Fitting a nanobody to a helical surface of an ABM domain

The site posed a mixed chemical problem. Its helices displayed aromatic rings, which suit close nonpolar packing, beside lysine and arginine side chains, whose charged tips need water or polar partners. A binder had to cover the former without stranding the latter.

The target was an ABM domain-containing protein: MVSLEFDLSTESESDAFFGAFFKFVEAASIQDADSISVRSDPAGDHLTKVVTFEDELQADQFKTYWTQRRRWLGL

The starting nanobody was: QVQLQESGGGLVQPGGSLTLSCAASGYTSGILEMGWFRQAPGKENEGVAAIDWGDGEITYADSVKGRFTISRDNAKDTVYLRMNSLKPEDTAIYYCASQNLDRGSGAIKQYWGQGTQVTVSS

Modelled complex:
Amino acid sequence: MVSLEFDLSTESESDAFFGAFFKFVEAASIQDADSISVRSDPAGDHLTKVVTFEDELQADQFKTYWTQRRRWLGL
Amino acid sequence: QVQLQESGGGLVQPGGSLTLSCAASGYTSGILEMGWFRQAPGKENEGVAAIDWGDGEITYADSVKGRFTISRDNAKDTVYLRMNSLKPEDTAIYYCASQNLDRGSGAIKQYWGQGTQVTVSS
């Protein structure tokens, strides 16, 4: 299990982030979606998201995917 | 590995139209999304339009909505950007870009074309 934190700036970016997460799950052919989860950090800003992955490869894949997706969206 | 080849750039007067195309070749089965970025002189690279390869969802920059249309050829790994009502501020180098899942390594990689110049001037 590997967790990454993502600090988002706005509710609009938060919506885009969840959209990207679900597209990533579909595109990566992840058959057990229960092994990957996303939540807001209750101890921090509600715009901080924590994603838990099965392994480092999935974590790196999503980080890369979201980084480019942000650029496309101008975020 | 994937290669992206843009075409269709040129010089056009304000109010004119151009259509850009971008063909992907090589290992294209891992394409996740494709689209266009642009960079004007002295400005940062910015997203223009993108299309998701899975569900076909399209994204546009606010500055081009209603004027630009992205589309894909379902039979080819090719995207098009139809640009209408062009303005001087659309002057830029337009880059085709893709995000791909590399089947062998499992990494996600970004690929970029060499760029095509669009100049909007009287």

All structures and binding effects here came from computation, and none from a laboratory test. Residues were numbered sequentially along each chain, without an antibody numbering scheme. Every edit was in the binder, and each variant was built on and compared with the template, meaning the best design up to that point.

1. The effect of p.Gly35Val, p.Ala50Leu, p.Gly106Ser and p.Ile108Gly was predicted to be much weaker binding. No reliable pose emerged. In the template, Gly35 and Ala50 lay by target Trp72, while in CDR3 the Gly106 backbone hydrogen-bonded to target Gln61 and Ile108 packed against target Phe24, Gln61, Thr64 and Tyr65. Stripping away that isoleucine side chain and altering the tryptophan's surroundings were both plausible causes.

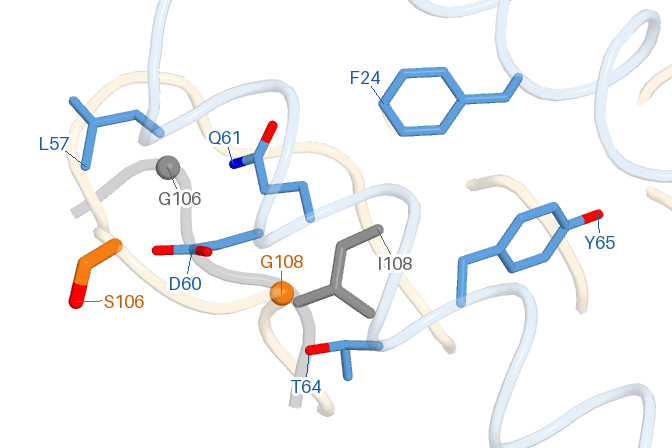
Edits p.Ile108Gly and p.Gly106Ser near target Phe24, Gln61, Thr64 and Tyr65, with old side chains gray, new ones orange and target residues blue. Dashes in these pictures mark polar contacts in a single prediction; the text counts only contacts that most of the models share.

2. Introduced together, p.Ala50Leu and p.Gln110Thr were a major setback for predicted binding. Ala50 in CDR2 had rested against target Trp72, and Gln110 in CDR3 against target Gln68. A branched leucine may have fitted poorly where a methyl group sufficed, or threonine may have fallen short of its partner, but the model gave no dependable complex to check.

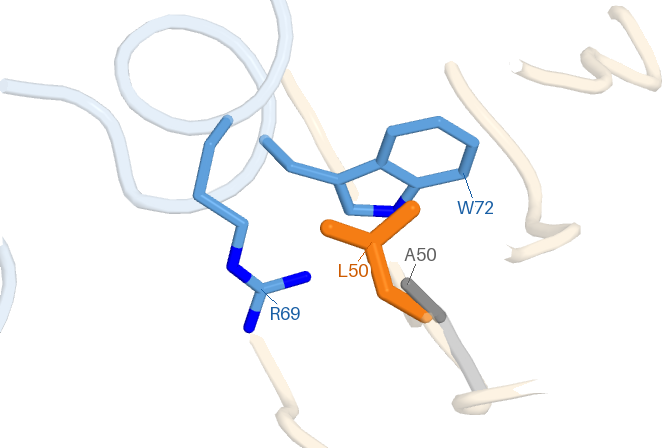
Edit p.Ala50Leu near target Arg69 and Trp72, with the variant laid onto the earlier design's pose.

3. The computed outcome of p.Leu32Arg and p.Asp55Ser for target engagement was a large loss. The binder's placement became uncertain. Leu32 in CDR1 had packed against target Tyr65, and binder Asp55 had joined Asp52 and Glu57 of CDR2 in salt bridges to target Lys23. Adding a positive charge and removing a negative one probably suited this lysine-bearing patch badly.

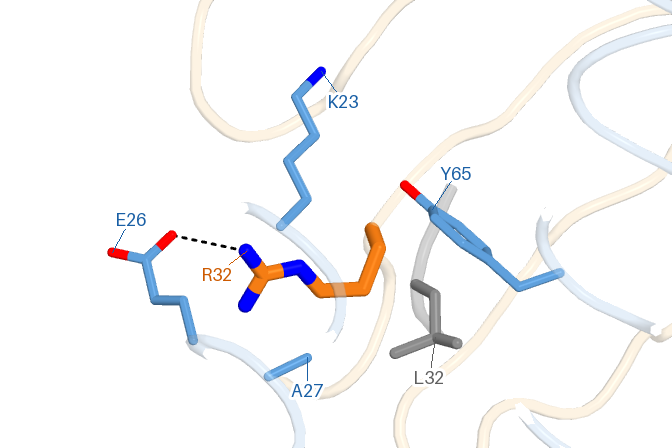
Edit p.Leu32Arg beside target Lys23, Glu26, Ala27 and Tyr65.

4. The variant with p.Ala50Val, p.Glu57Trp, p.Ser98Phe and p.Ser105Trp was expected to bind far worse. It found no convincing pose. The edits removed the Glu57 salt bridge to target Lys23 and put a branched residue beside target Trp72. They also placed large rings in CDR3, where Ser98 had made no steady contact and Ser105 had only grazed target Leu57. Lost charge pairing or crowding could each have contributed.

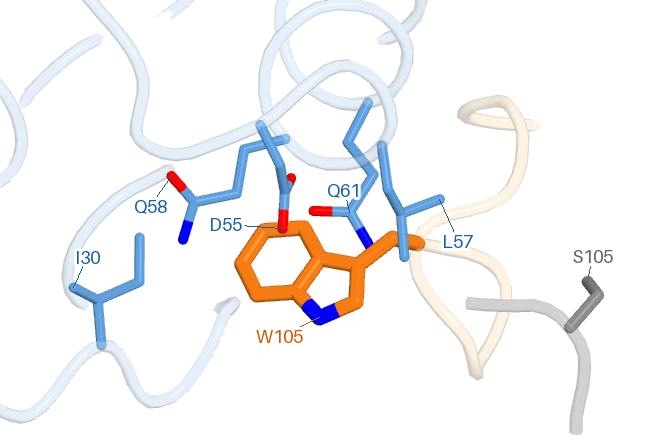
Edit p.Ser105Trp near target Ile30, Leu57, Gln58 and Gln61, with the variant overlaid on the earlier design's pose.

5. With p.Ile58Ala, p.Gln99Asn and p.Leu101Phe, the binder was predicted to be much looser than the template. Its pose was unresolved. Ile58 had made no lasting contact, and Leu101 had only brushed target Ala27 and Gln61. Gln99 had been more involved, packing against target Tyr65 and Gln68 and hydrogen-bonding to the Tyr65 backbone. Asparagine offered the same amide on a shorter arm, perhaps too short.

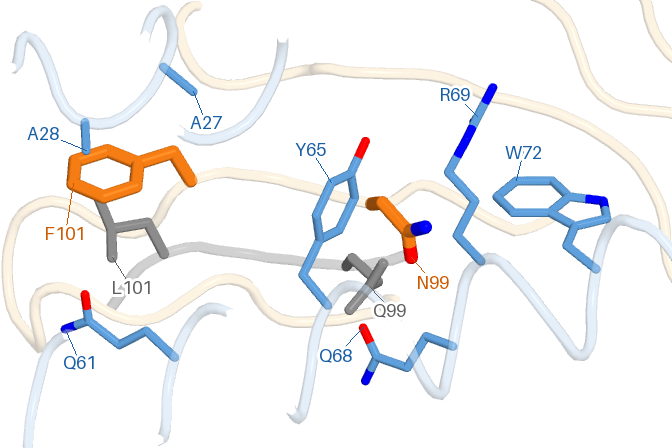
Edits p.Gln99Asn and p.Leu101Phe among target Ala27, Ala28, Gln61, Tyr65 and Gln68.

6. For p.Glu33Trp with p.Gly35Trp, the predicted result was a steep loss of binding relative to the template. Glu33 in CDR1 had done two jobs, pairing its charge with target Arg69 and packing against target Trp72, which Gly35 had skimmed. No trustworthy pose remained. Two indole rings presumably crowded the target's own, and neither could supply the missing negative charge.

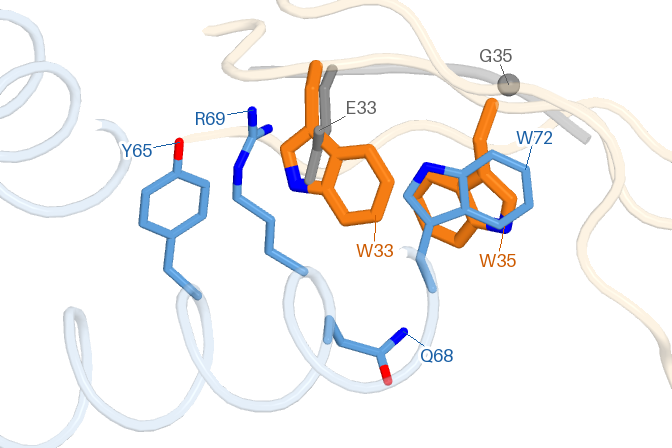
Edits p.Glu33Trp and p.Gly35Trp near target Tyr65, Gln68, Arg69 and Trp72.

7. The effect of p.Met34Trp, p.Asp52Met and p.Asp55Glu was modelled as weaker binding. The pose shifted, and both edited CDR2 positions lost their salt bridges to target Lys23. Met52 packed against target Arg69, Trp72 and Leu73 instead, Glu55 found no steady partner, and Trp34, like the methionine before it, hardly met Trp72. Framework Asn45 gained hydrogen bonding to target Arg71, but binder Leu32 left target Tyr65, and binder Glu33 and Ala49 lost contacts with Trp72. The new packing apparently did not repay these losses.

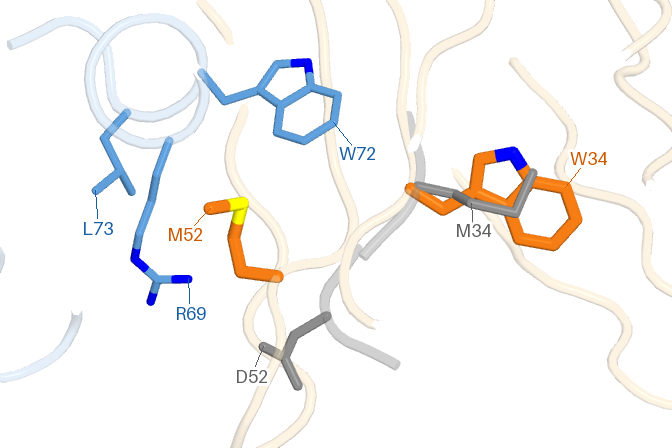
Edits p.Asp52Met and p.Met34Trp near target Arg69, Trp72 and Leu73, with the old binder laid onto the new pose.

8. Introduced into the template, p.Gly106Ile and p.Ile108Val were about neutral for predicted binding. Ile106 kept the backbone hydrogen bond to target Gln61 and added packing against target Leu57. The shorter Val108 still met target Gln61, Thr64 and Tyr65 but no longer reached Phe24. One nonpolar contact may have offset the other, and the template was retained.

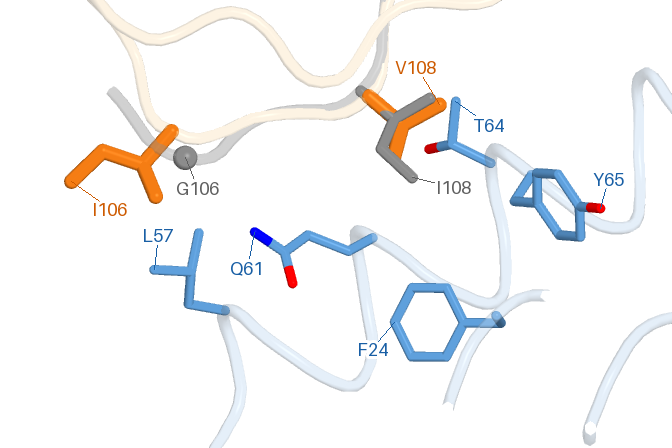
Edits p.Ile108Val and p.Gly106Ile beside target Phe24, Leu57, Gln61, Thr64 and Tyr65.

9. The outcome of p.Leu32Tyr, p.Gly35Glu and p.Ala97Val was a large loss in modelled engagement. The complex could not be placed with confidence. Leu32 had lain against target Tyr65, while Gly35 and Ala97 of CDR3 had bordered target Trp72. All three grew, so crowding was a reasonable suspect, as was burying a carboxylate next to the tryptophan.

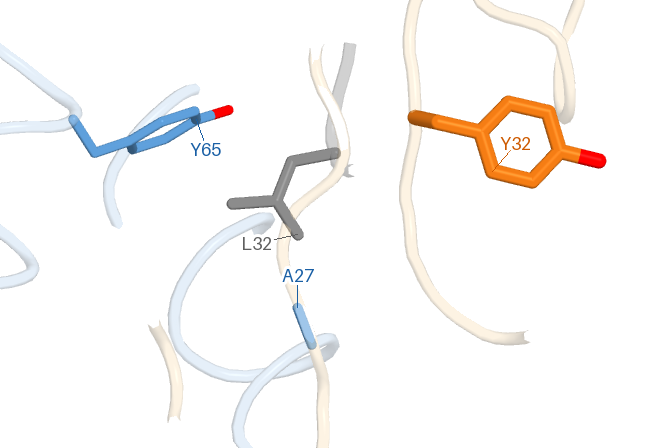
Edit p.Leu32Tyr near target Ala27 and Tyr65.

10. The variant with p.Ala107Ile and p.Ile108Leu was predicted to bind better. Leu108 gave up target Phe24, kept its packing on target Gln61, Thr64 and Tyr65, and gained a backbone hydrogen bond to Gln61. Ile107 only grazed target Leu57 and Gln61, where alanine had grazed Leu57. Elsewhere, binder Leu101 settled against target Ala28, while binder Gln99 and Gly106 lost hydrogen bonds. CDR3 may have seated better, though this exchange of contacts did not clearly explain the gain. Both edits entered the template.

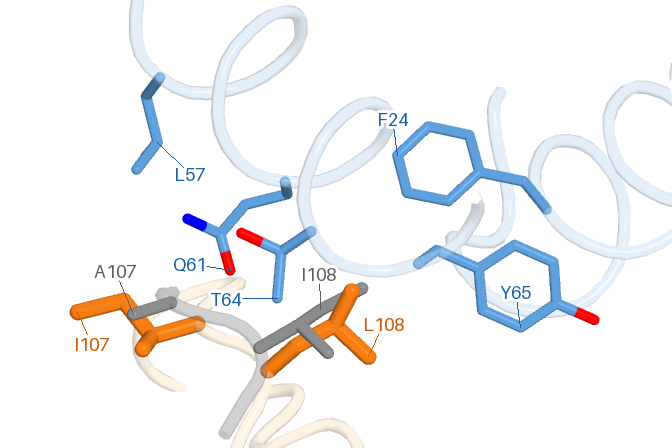
Edits p.Ile108Leu and p.Ala107Ile near target Phe24, Leu57, Gln61, Thr64 and Tyr65.

11. With p.Glu33Asp, p.Gly35Val and p.Asp52Glu, the binder was expected to be far looser than the new template. The pose moved. Asp33 stayed against target Trp72 but lost the salt bridge to target Arg69, which binder Glu57 took up. Glu52 left target Lys23 for Tyr65 and Arg69, and binder Asp55 lost Lys23 too. Val35 now pressed on Trp72, while binder Ala50 lost that ring and Phe37 lost target Arg71. Conserving charge was not enough, which suggested that acid length, room around the tryptophan, or both mattered.

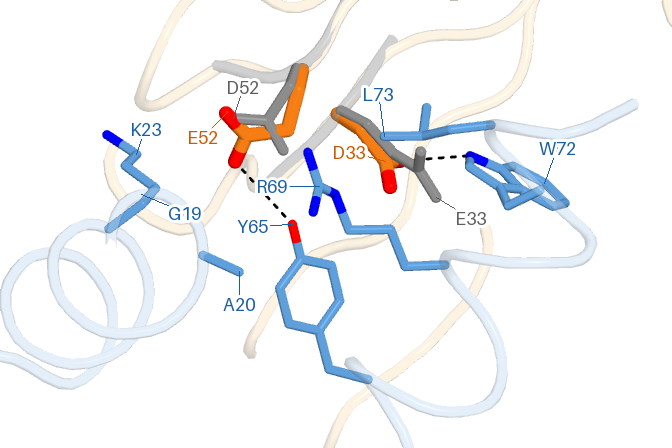
Edits p.Asp52Glu and p.Glu33Asp near target Lys23, Tyr65, Arg69 and Trp72, with the old binder overlaid on the new pose.

12. For p.Leu32His, p.Arg103Gln and p.Leu108Trp, the computed result was a heavy loss of binding. His32 kept target Tyr65 but lost Ala27, and Gln103 traded faint contact with target Ala27 and Ser29 for faint contact with Gln31. Trp108 reached target Phe24 and Ala27 but left Thr64. Binder Asp52, Thr59 and Leu101 lost contacts with target Lys23, Arg69 and Ala28, respectively. The larger ring may have gained its reach at the expense of the surrounding fit.

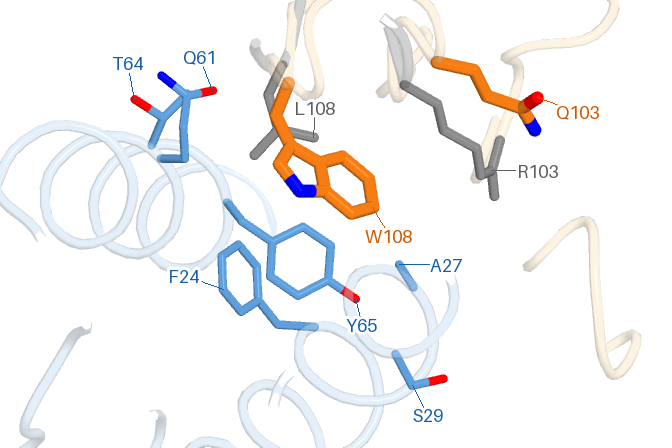
Edits p.Leu108Trp and p.Arg103Gln among target Phe24, Ala27, Ser29, Gln61, Thr64 and Tyr65.

13. The effect of p.Gln99Leu, p.Leu101Phe and p.Ile107Ala was predicted to be much weaker binding. Leu99 packed on target Tyr65 and Gln68 as glutamine had, Phe101 met target Gln61 instead of Ala28, and Ala107 remained marginal. Binder Ala97 lost target Trp72, Thr59 moved from target Leu73 to Trp72, and the backbone bond to Gln61 passed from Leu108 to Gly106. These modest changes hardly explained so large a drop, although leucine at 99 lacked any side-chain capacity for hydrogen bonding.

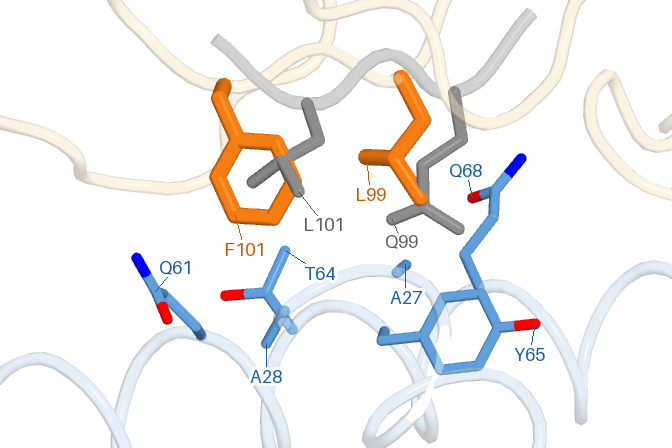
Edits p.Gln99Leu and p.Leu101Phe near target Ala28, Gln61, Tyr65 and Gln68.

14. Introduced together, p.Ile58Thr, p.Leu101Phe and p.Gln110Asn were an improvement for predicted binding. Phe101 kept target Ala28 and added Gln61. Asn110 packed against and hydrogen-bonded to target Gln68, which glutamine had only skimmed in this template, so the shorter amide seemed better placed. Position 58 stayed out of steady contact, and binder Gln99 gained a bond to the backbone of target Thr64. Phe101 had also appeared in variants 5 and 13, so its value could not be judged apart from its companions. All three edits were carried forward.

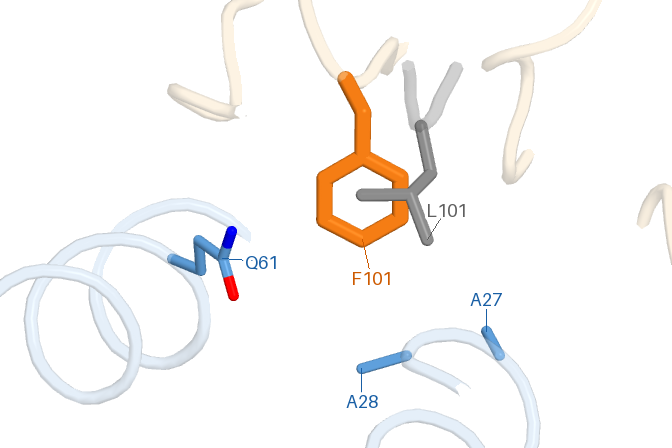
Edit p.Leu101Phe beside target Ala27, Ala28 and Gln61.

15. The outcome of p.Asn100Val, p.Asp102Phe, p.Arg103Gln and p.Gly106Gln was an improvement in modelled engagement. Gln103 hydrogen-bonded to target Ser29 and the backbone of Ala27, where arginine had no steady contact in this template. It had not done so in variant 12, so the surrounding loop probably mattered. Val100 and Phe102 made no lasting contact, and Gln106 lacked glycine's backbone bond to target Gln61. Binder Asp52 regained its salt bridge to target Lys23, and binder Gln99 switched back to the backbone of target Tyr65. The template took on all four edits.

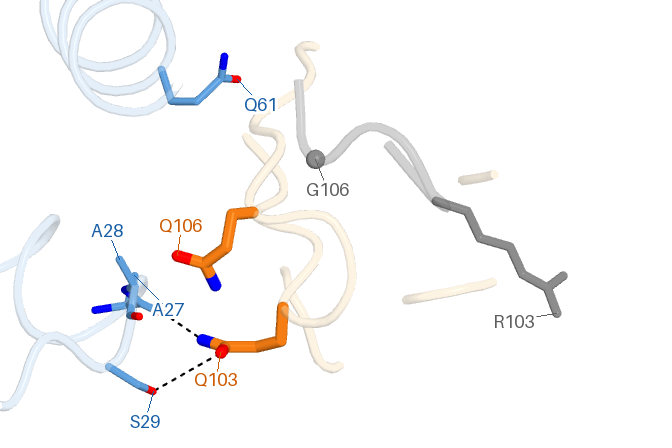
Edits p.Gly106Gln and p.Arg103Gln near target Ala27, Ala28, Ser29 and Gln61.

16. The variant with p.Ala50Asn and p.Ser105Asn was expected to bind about equally, and the template stayed unchanged. Asn50 still packed on target Trp72 and gained a hydrogen bond to target Arg69, while binder Thr59 lost its own, which looked like an even trade. Asn105 only brushed target Leu57, as serine had. Position 50 could therefore accept more than alanine. If leucine and valine had hurt earlier, shape or lack of polarity was a likelier reason than size alone.

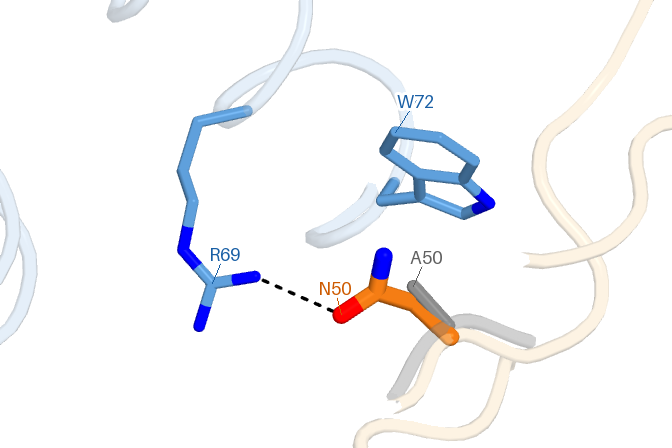
Edit p.Ala50Asn beside target Arg69 and Trp72.

17. With p.Thr59Ser and p.Ala97Leu, the binder was predicted to be much looser than the template. No credible pose was found. Thr59 had hydrogen-bonded to target Arg69 and packed on target Leu73, and serine kept the hydroxyl but dropped the methyl. Leucine added bulk where Ala97 had met target Trp72, echoing the possible crowding in variant 9.

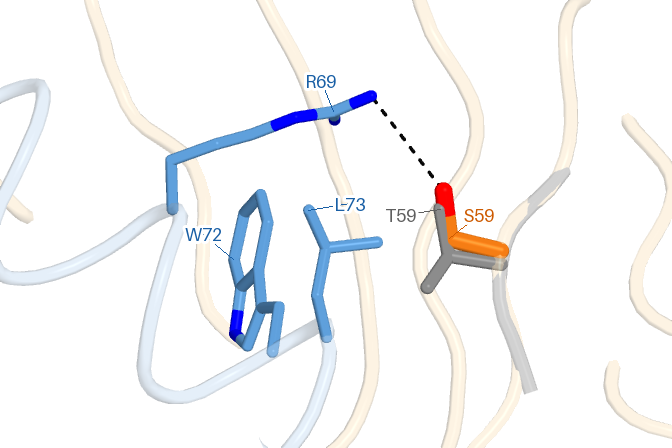
Edit p.Thr59Ser near target Arg69, Trp72 and Leu73.

18. For p.Leu32Phe, p.Gly35Leu, p.Asp52Leu and p.Gln99Leu, the predicted result was a large loss of binding, without a settled pose. The edits removed the Asp52 salt bridge to target Lys23 and the Gln99 bond to the backbone of target Tyr65. They also enlarged the residues facing target Ala27, Tyr65 and Trp72. Extra hydrophobic surface was apparently a poor substitute for polar pairing and close fit.

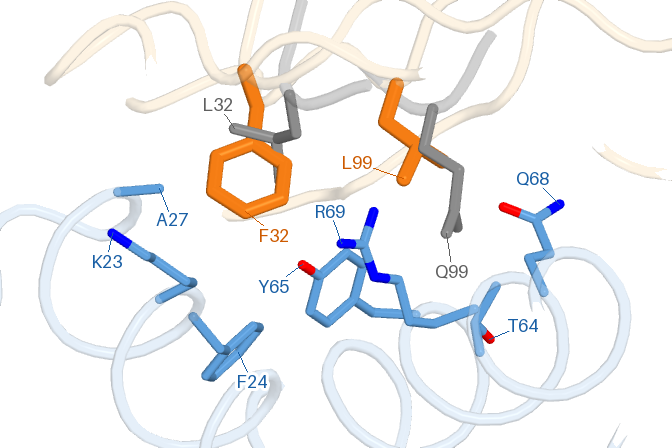
Edits p.Gln99Leu and p.Leu32Phe among target Lys23, Ala27, Tyr65 and Gln68.

19. The effect of p.Phe101Leu and p.Leu108His was computed to be much weaker binding. Leu101 kept target Ala28 but exchanged Ala27 for Gln61. His108 still met target Thr64 and Tyr65 but lacked leucine's backbone bond to Gln61. Binder Leu32, Asn45 and Ile107 also lost their respective contacts with target Ala27, Arg71 and Leu57. Since leucine at 101 had served in earlier templates, the polar ring at 108 was the stronger suspect, though it was not tested alone.

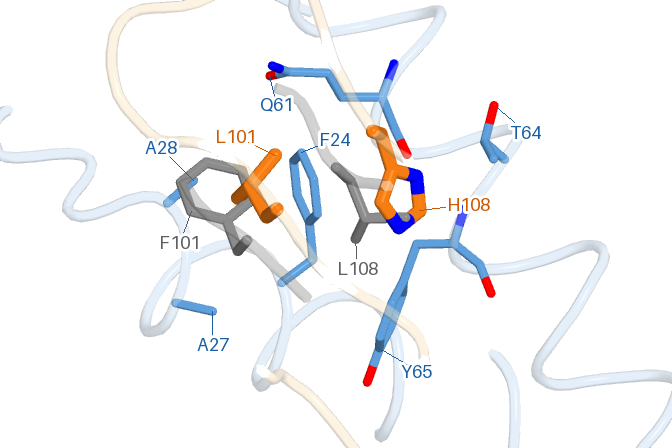
Edits p.Leu108His and p.Phe101Leu near target Ala27, Ala28, Gln61, Thr64 and Tyr65.

The best design overall was variant 15, which combined the edits of variants 10, 14 and 15. It had a confidently modelled interface and was predicted to bind far better than the starting nanobody.

Its sequence was: QVQLQESGGGLVQPGGSLTLSCAASGYTSGILEMGWFRQAPGKENEGVAAIDWGDGETTYADSVKGRFTISRDNAKDTVYLRMNSLKPEDTAIYYCASQVFFQGSQILKNYWGQGTQVTVSS

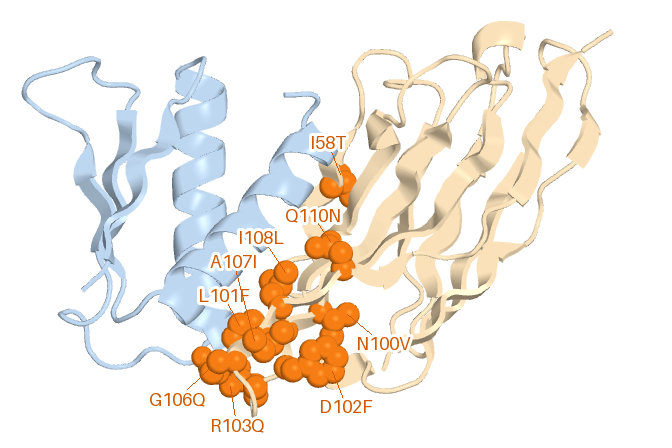
The whole final complex, with the target pale blue, the binder pale orange and side chains that differ from the start as orange spheres.

Because edits always came in groups, the preferences at single positions remained inferences. The predictions favored leaving room for target Trp72, with binder Gly35, Ala50 and Ala97 around it, although asparagine was tolerated at 50. Framework Phe37 packed there too, and the backbones of binder Trp36 and Ala49 supplied hydrogen bonds. They also favored polar partners for the target's positive charges: binder Asp52, Asp55 and Glu57 for Lys23, Glu33 and Thr59 for Arg69, and Asn45 for Arg71, with Trp112 packing alongside.

Around target Tyr65, the predictions favored aliphatic residues, Leu32 and Leu108, together with the amide of Gln99. The modelled gains came with CDR3 edits: Phe101 over target Ala27 and Ala28, Ile107 against target Leu57, and amides at 103 and 110 bonding to target Ser29 and Gln68. The changes to avoid, as far as the predictions went, were filling position 35, enlarging 97, removing or resizing the acids, replacing Gln99, and putting rings or charge at 32 or rings at 108.